Designing a minibinder against TusB

The target is the archaeal sulfurtransferase complex subunit TusB.

Target sequence: MSTLFVIGRPLETETVLATMEGLVAKGEEVHVIFVQGGVVNAADEKLMRRMSFASSLSCLDADAEVIDGVKRVDYLGWVRLIEECEKMVSWT

Starting binder sequence: SKNITWYHFPPGELKIEKLILELIDGEVTVNVELYPDADEEEAEEAYEYAEEVYDEYKELFEAVLELRQ

All structures, and the effect of every change, are computed predictions rather than measurements.

Round 1 makes I4L and F9M, and predicted recognition of the target is better. In the binder's first strand, Leu4 keeps isoleucine's contact with target Met88 and adds target Lys87. In the following loop, Met9, like phenylalanine, rests against target Val89 and Trp91 and forms a backbone hydrogen bond with target Ser90. Neither change can be credited alone, and both enter the running best.

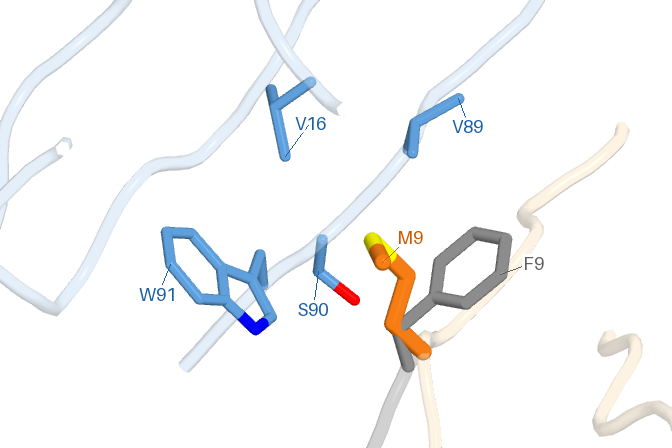
F9M with target Val16, Val89, Ser90 and Trp91, showing the old side chain in gray, the new in orange and target residues in blue. These views use one predicted model apiece and draw its polar contacts as dashes; a bond that most other predictions lack is treated as absent in the text.

Here's what M9Y and A63V do in round 2: they sharply lower predicted affinity. Binder Tyr9 keeps methionine's partners, and Val63, in the binder's helix, still meets target Val79. Farther along, binder Leu67 loses target Arg80 and Glu83, and binder Arg68 loses its salt bridge to that glutamate. Added bulk may shift the helix.

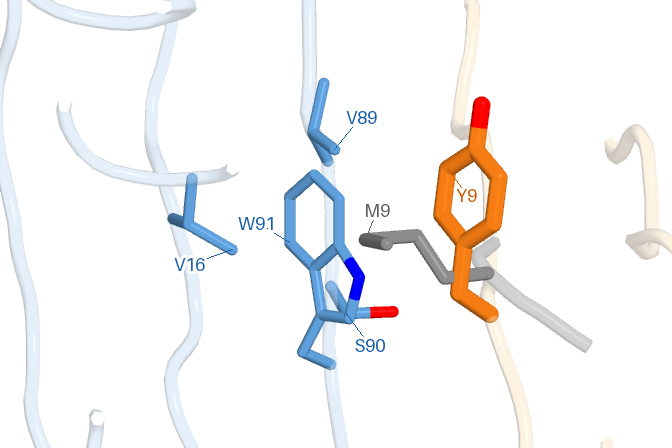
M9Y with target Val16, Val89, Ser90 and Trp91.

Round 3 pairs M9Y with E59Y, and the modelled grip is far looser than the running best's. Binder Tyr9 again keeps its partners, while binder Tyr59, like glutamate, only grazes target Tyr75. Suspicion falls on the recurring M9Y, but the contacts do not explain the drop.

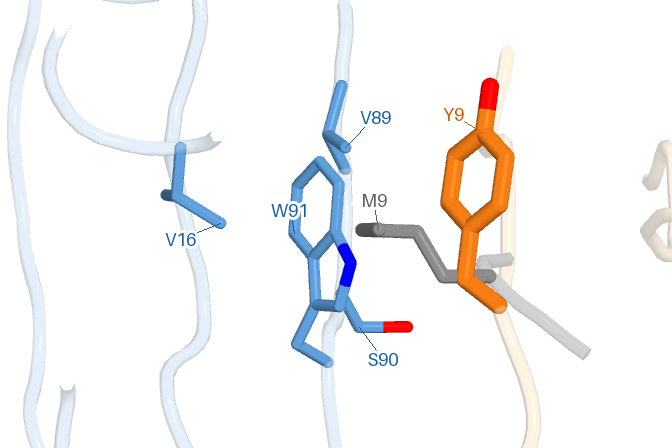
M9Y beside target Val16, Val89, Ser90 and Trp91.

With K2Y and R68M in round 4, predicted recognition is much poorer. Binder Lys2 hydrogen-bonds to the backbone of target Ile82, Glu83 and Cys85, where a helix ends; tyrosine keeps only the Ile82 bond. Binder Met68 touches target Glu83 but cannot form arginine's salt bridge. Losing polar partners for this patch is a plausible cause.

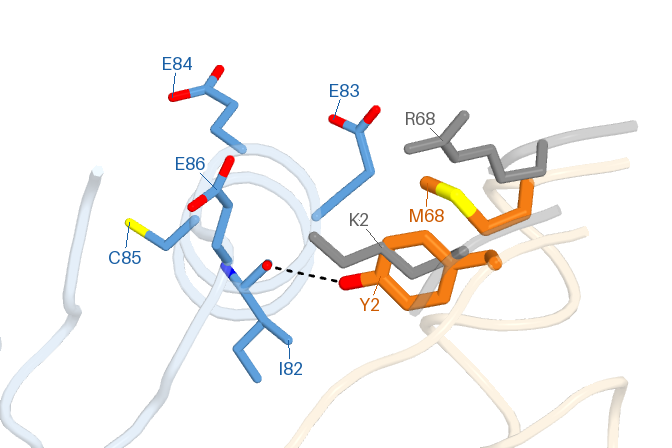
K2Y and R68M with target Ile82 through Glu86.

In round 5, E59R and A63V greatly lower expected affinity. The first reverses a charge near target Tyr75, and the second enlarges a side chain facing target Val79. The binder cannot be placed reliably, so its new contacts are unknown.

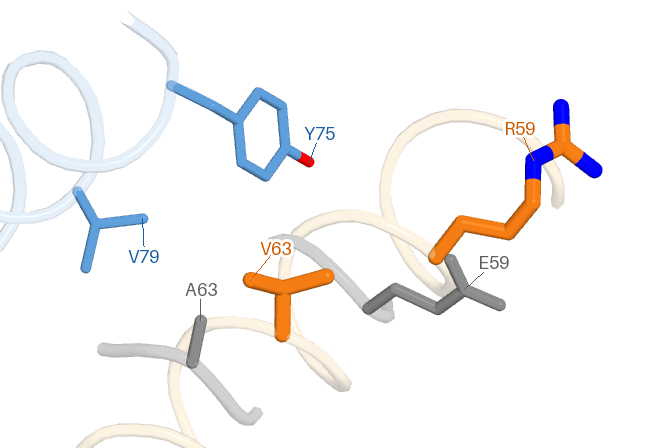
A63V and E59R with target Tyr75 and Val79.

Round 6 tries M9S and V64T, and the predicted grip is much looser. Binder Met9 lies against target Val89 and Trp91, and binder Val64 against target Val79, Ile82 and Glu83. Hydroxyl groups probably suit these largely hydrophobic surfaces poorly, though there is no trustworthy model of the variant complex to check.

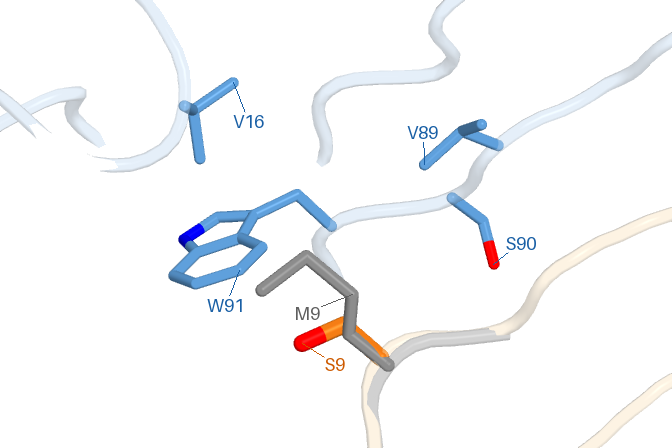
M9S with target Val16, Val89, Ser90 and Trp91.

In round 7's H8F and L67A variant, computed recognition is far poorer. Phenylalanine cannot reproduce binder His8's side-chain hydrogen bond to target Ser90, and alanine is probably too short to cover target Val79, Arg80 and Glu83 as leucine does. Either could matter, but the variant's placement is uncertain.

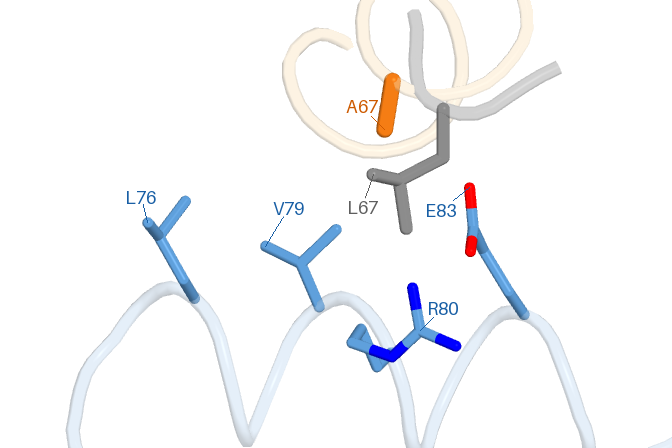
L67A with target Leu76, Val79, Arg80 and Glu83.

Here's what Y7W and V64I do in round 8: they lower predicted affinity. Binder Trp7 preserves tyrosine's backbone pairing with target Met88 and Ser90 and its contact with target Val89. Binder Ile64 retains target Ile82 but loses Val79 and Glu83. A larger hydrophobic residue need not fit better, although either change could be responsible.

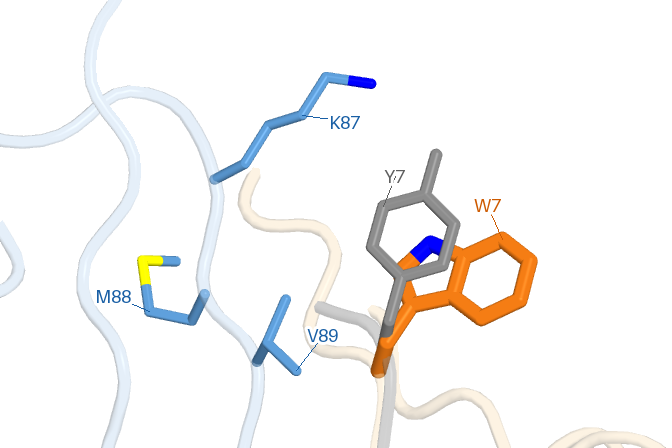
Y7W with target Lys87, Met88 and Val89.

Round 9 makes E59A alone, and the modelled grip is looser. Both side chains merely brush target Tyr75, so the contacts offer no explanation. Glutamate may contribute through its charge or through the binder's own fold.

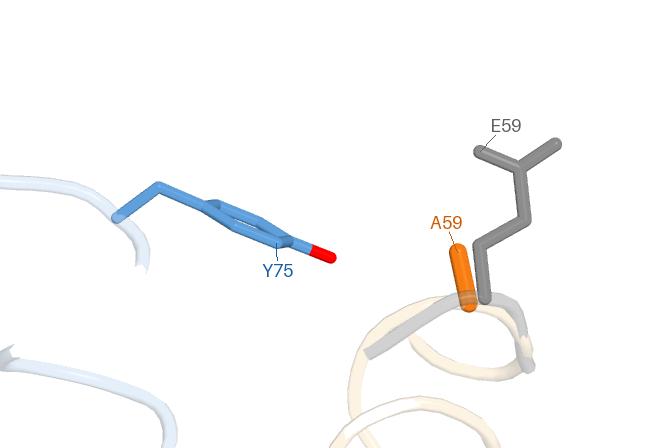
E59A with target Tyr75.

With Y7H and E59R in round 10, predicted recognition is poorer. Binder His7 keeps the strand pairing and the contact with target Val89, and binder Arg59 stays at the fringe of target Tyr75. Elsewhere, binder Tyr57 loses target Trp78, and hydrogen bonds to target Ile82 and Tyr75 disappear. Given round 9, removing the glutamate may explain part of the decline.

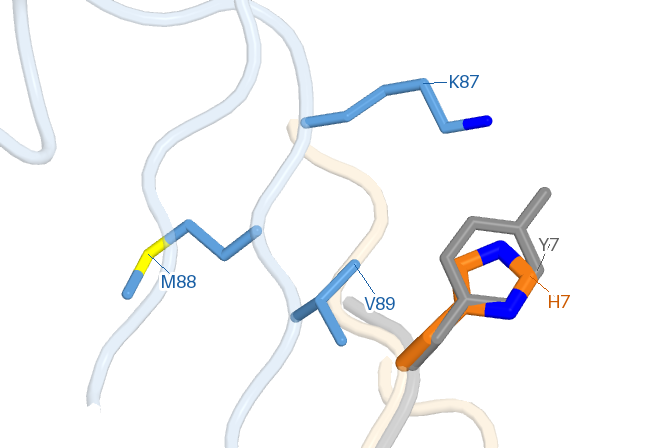
Y7H with target Lys87, Met88 and Val89.

In round 11, R68I lowers computed affinity. Binder Ile68 still touches target Glu83, but arginine's salt bridge is gone. This isolated change suggests that the target's carboxylate prefers a polar neighbor to a hydrocarbon.

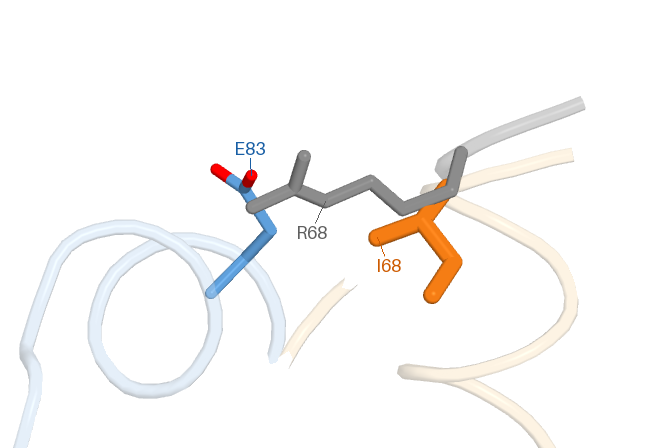
R68I with target Glu83.

Round 12 combines K2R and F61H, and the expected grip is far looser. Arginine keeps the charge but alters the shape of the group that bonds to the target's helix end. Histidine puts a more polar ring where binder Phe61 meets target Met88, possibly weakening a hydrophobic contact. No dependable bound arrangement emerges to test either idea.

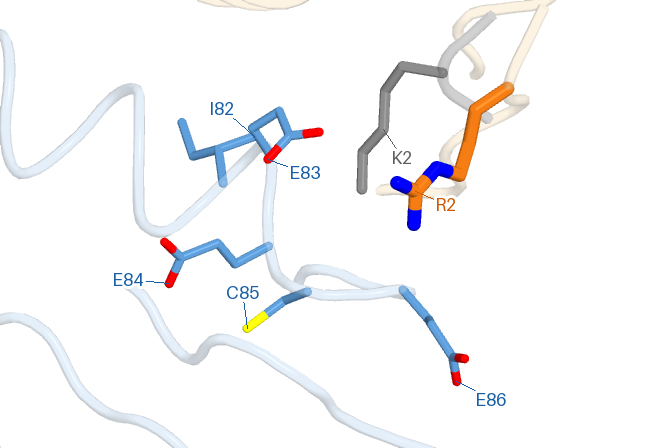
K2R with target Ile82 through Glu86.

In round 13's K2R and M9I variant, predicted recognition is poorer. Binder Arg2 loses lysine's hydrogen bonds to the target backbone and only skims target Glu83, Glu84 and Glu86, whereas binder Ile9 keeps methionine's partners. Positive charge alone may be insufficient at the helix end, though M9I could share the blame.

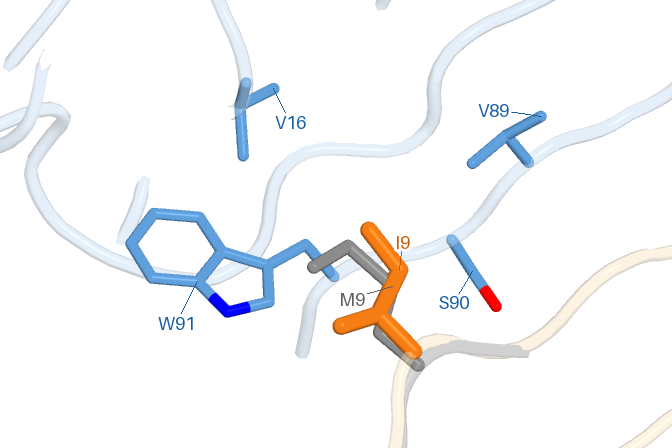
M9I with target Val16, Val89, Ser90 and Trp91.

Here's what L4F and T5V do in round 14: they sharply lower modelled affinity. Binder Phe4 gives up leucine's contacts with target Lys87 and Met88 for glancing ones with target Ile82, Cys85 and Glu86. Binder Val5 keeps threonine's backbone bond to target Met88 but loses that to Glu86. Together the changes appear to fray this end of the strand pairing.

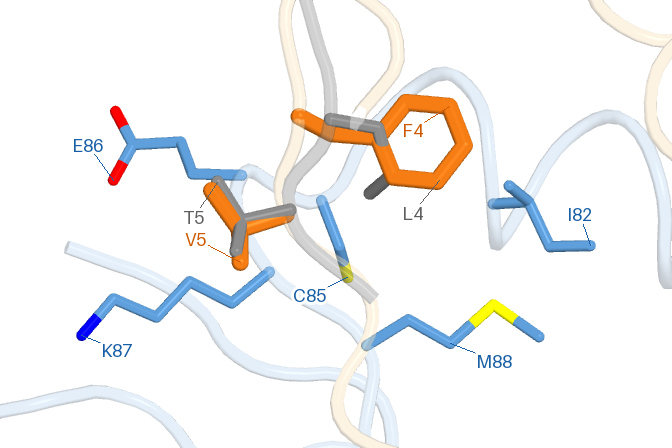
L4F and T5V with target Ile82 and Cys85 through Met88.

Round 15 makes Y57L and R68N, and the predicted grip is tighter than that of the running best, still the round 1 design. Binder Leu57 loses tyrosine's contact with target Trp78 and finds no lasting replacement. Binder Asn68 trades the salt bridge for a hydrogen bond to target Glu83, consistent with a polar partner being enough. Binder Trp6 also gains target Val6 and Ile82. The two changes' effects cannot be separated, and both are carried forward.

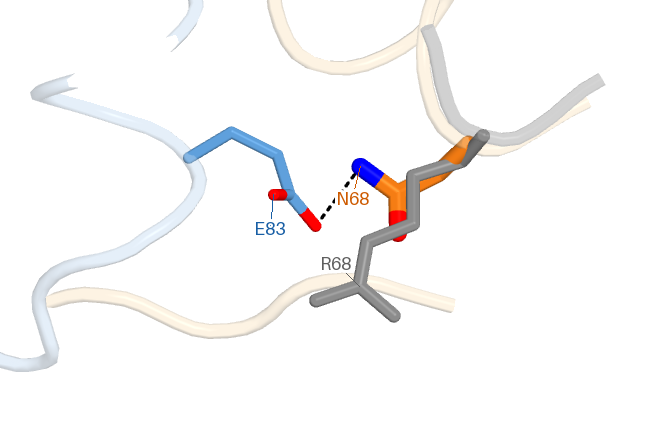
R68N with target Glu83.

With L4K in round 16, predicted recognition is better. Binder Lys4 keeps leucine's contact with target Met88, adds target Ile82 and Glu83, and hydrogen-bonds to the backbone of target Ile82, Glu83 and Cys85, taking over from binder Lys2. Lysine probably suits this site because its hydrocarbon stem can cover hydrophobic residues while its amine reaches the carbonyls exposed at the helix end. L4K joins the running best.

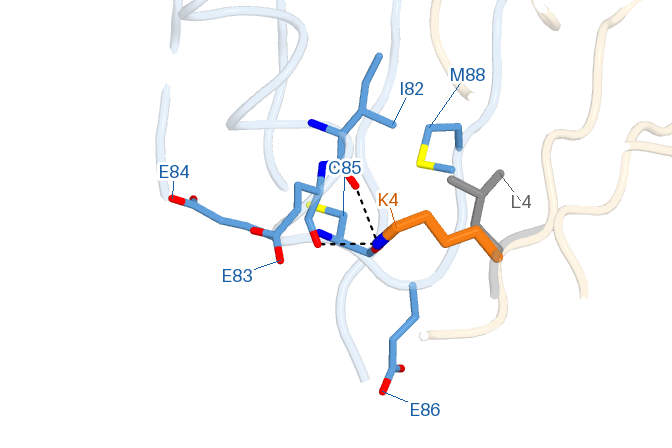
L4K with target Ile82 through Glu86 and Met88.

In round 17, M9V and F61S greatly lower predicted affinity. Binder Val9 keeps target Trp91 and the backbone bond to Ser90 but no longer reaches Val89. Binder Ser61 loses phenylalanine's contacts with target Ile82 and Met88. The shorter side chains probably leave hydrophobic surface uncovered, and neither is kept.

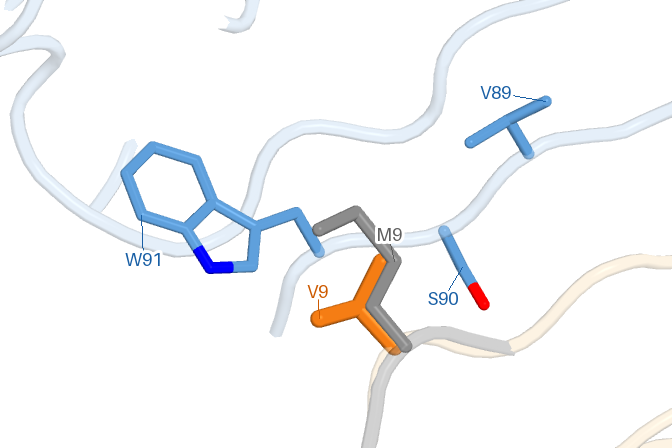
M9V with target Val89, Ser90 and Trp91.

The best design overall comes from round 16 and differs from the start by I4K, F9M, Y57L and R68N. Its predicted binding is far better than the starting design's, and its interface is modelled with confidence.

Final binder sequence: SKNKTWYHMPPGELKIEKLILELIDGEVTVNVELYPDADEEEAEEAYEYAEEVYDELKELFEAVLELNQ

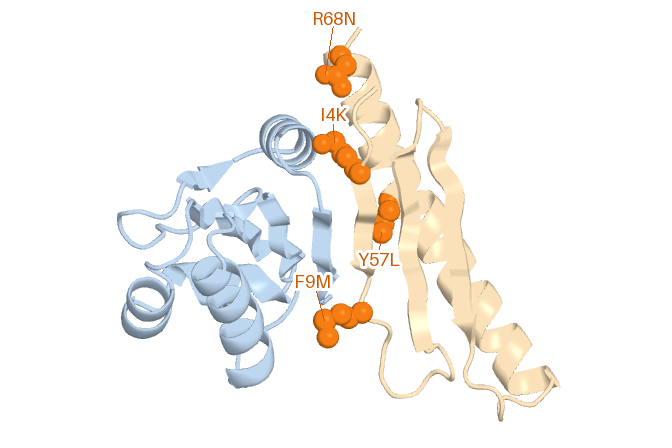
The final complex, with the target pale blue, the binder pale orange and side chains that differ from the start as orange spheres.

The predictions favor a binder that pairs a strand with target Glu86 through Ser90 and lays a helix against target Tyr75 through Glu83. Binder Thr5, Tyr7 and Met9 supply the backbone pairing. Among the binder's side chains, the favored choices are lysine at 4 to cap the target helix, a large aromatic at 6 against target Val6, Ile82 and Met88, a hydrogen-bonding residue at 8 for target Ser90, and flexible, hydrophobic methionine at 9 against target Val89 and Trp91.

On the binder's helix, they favor hydrophobic Leu60, Phe61, Val64 and Leu67, with a small Ala63, around target Val79 and Ile82. They also favor glutamate at binder position 59 and a polar residue at 68, although neither is among the final design's main contacts. They argue against alanine at 59 and isoleucine at 68. Less certainly, because these changes come in pairs, they argue against aromatic rings at 4 and 9, extra bulk at 63 and 64, and small or polar replacements at 9, 61, 64 and 67.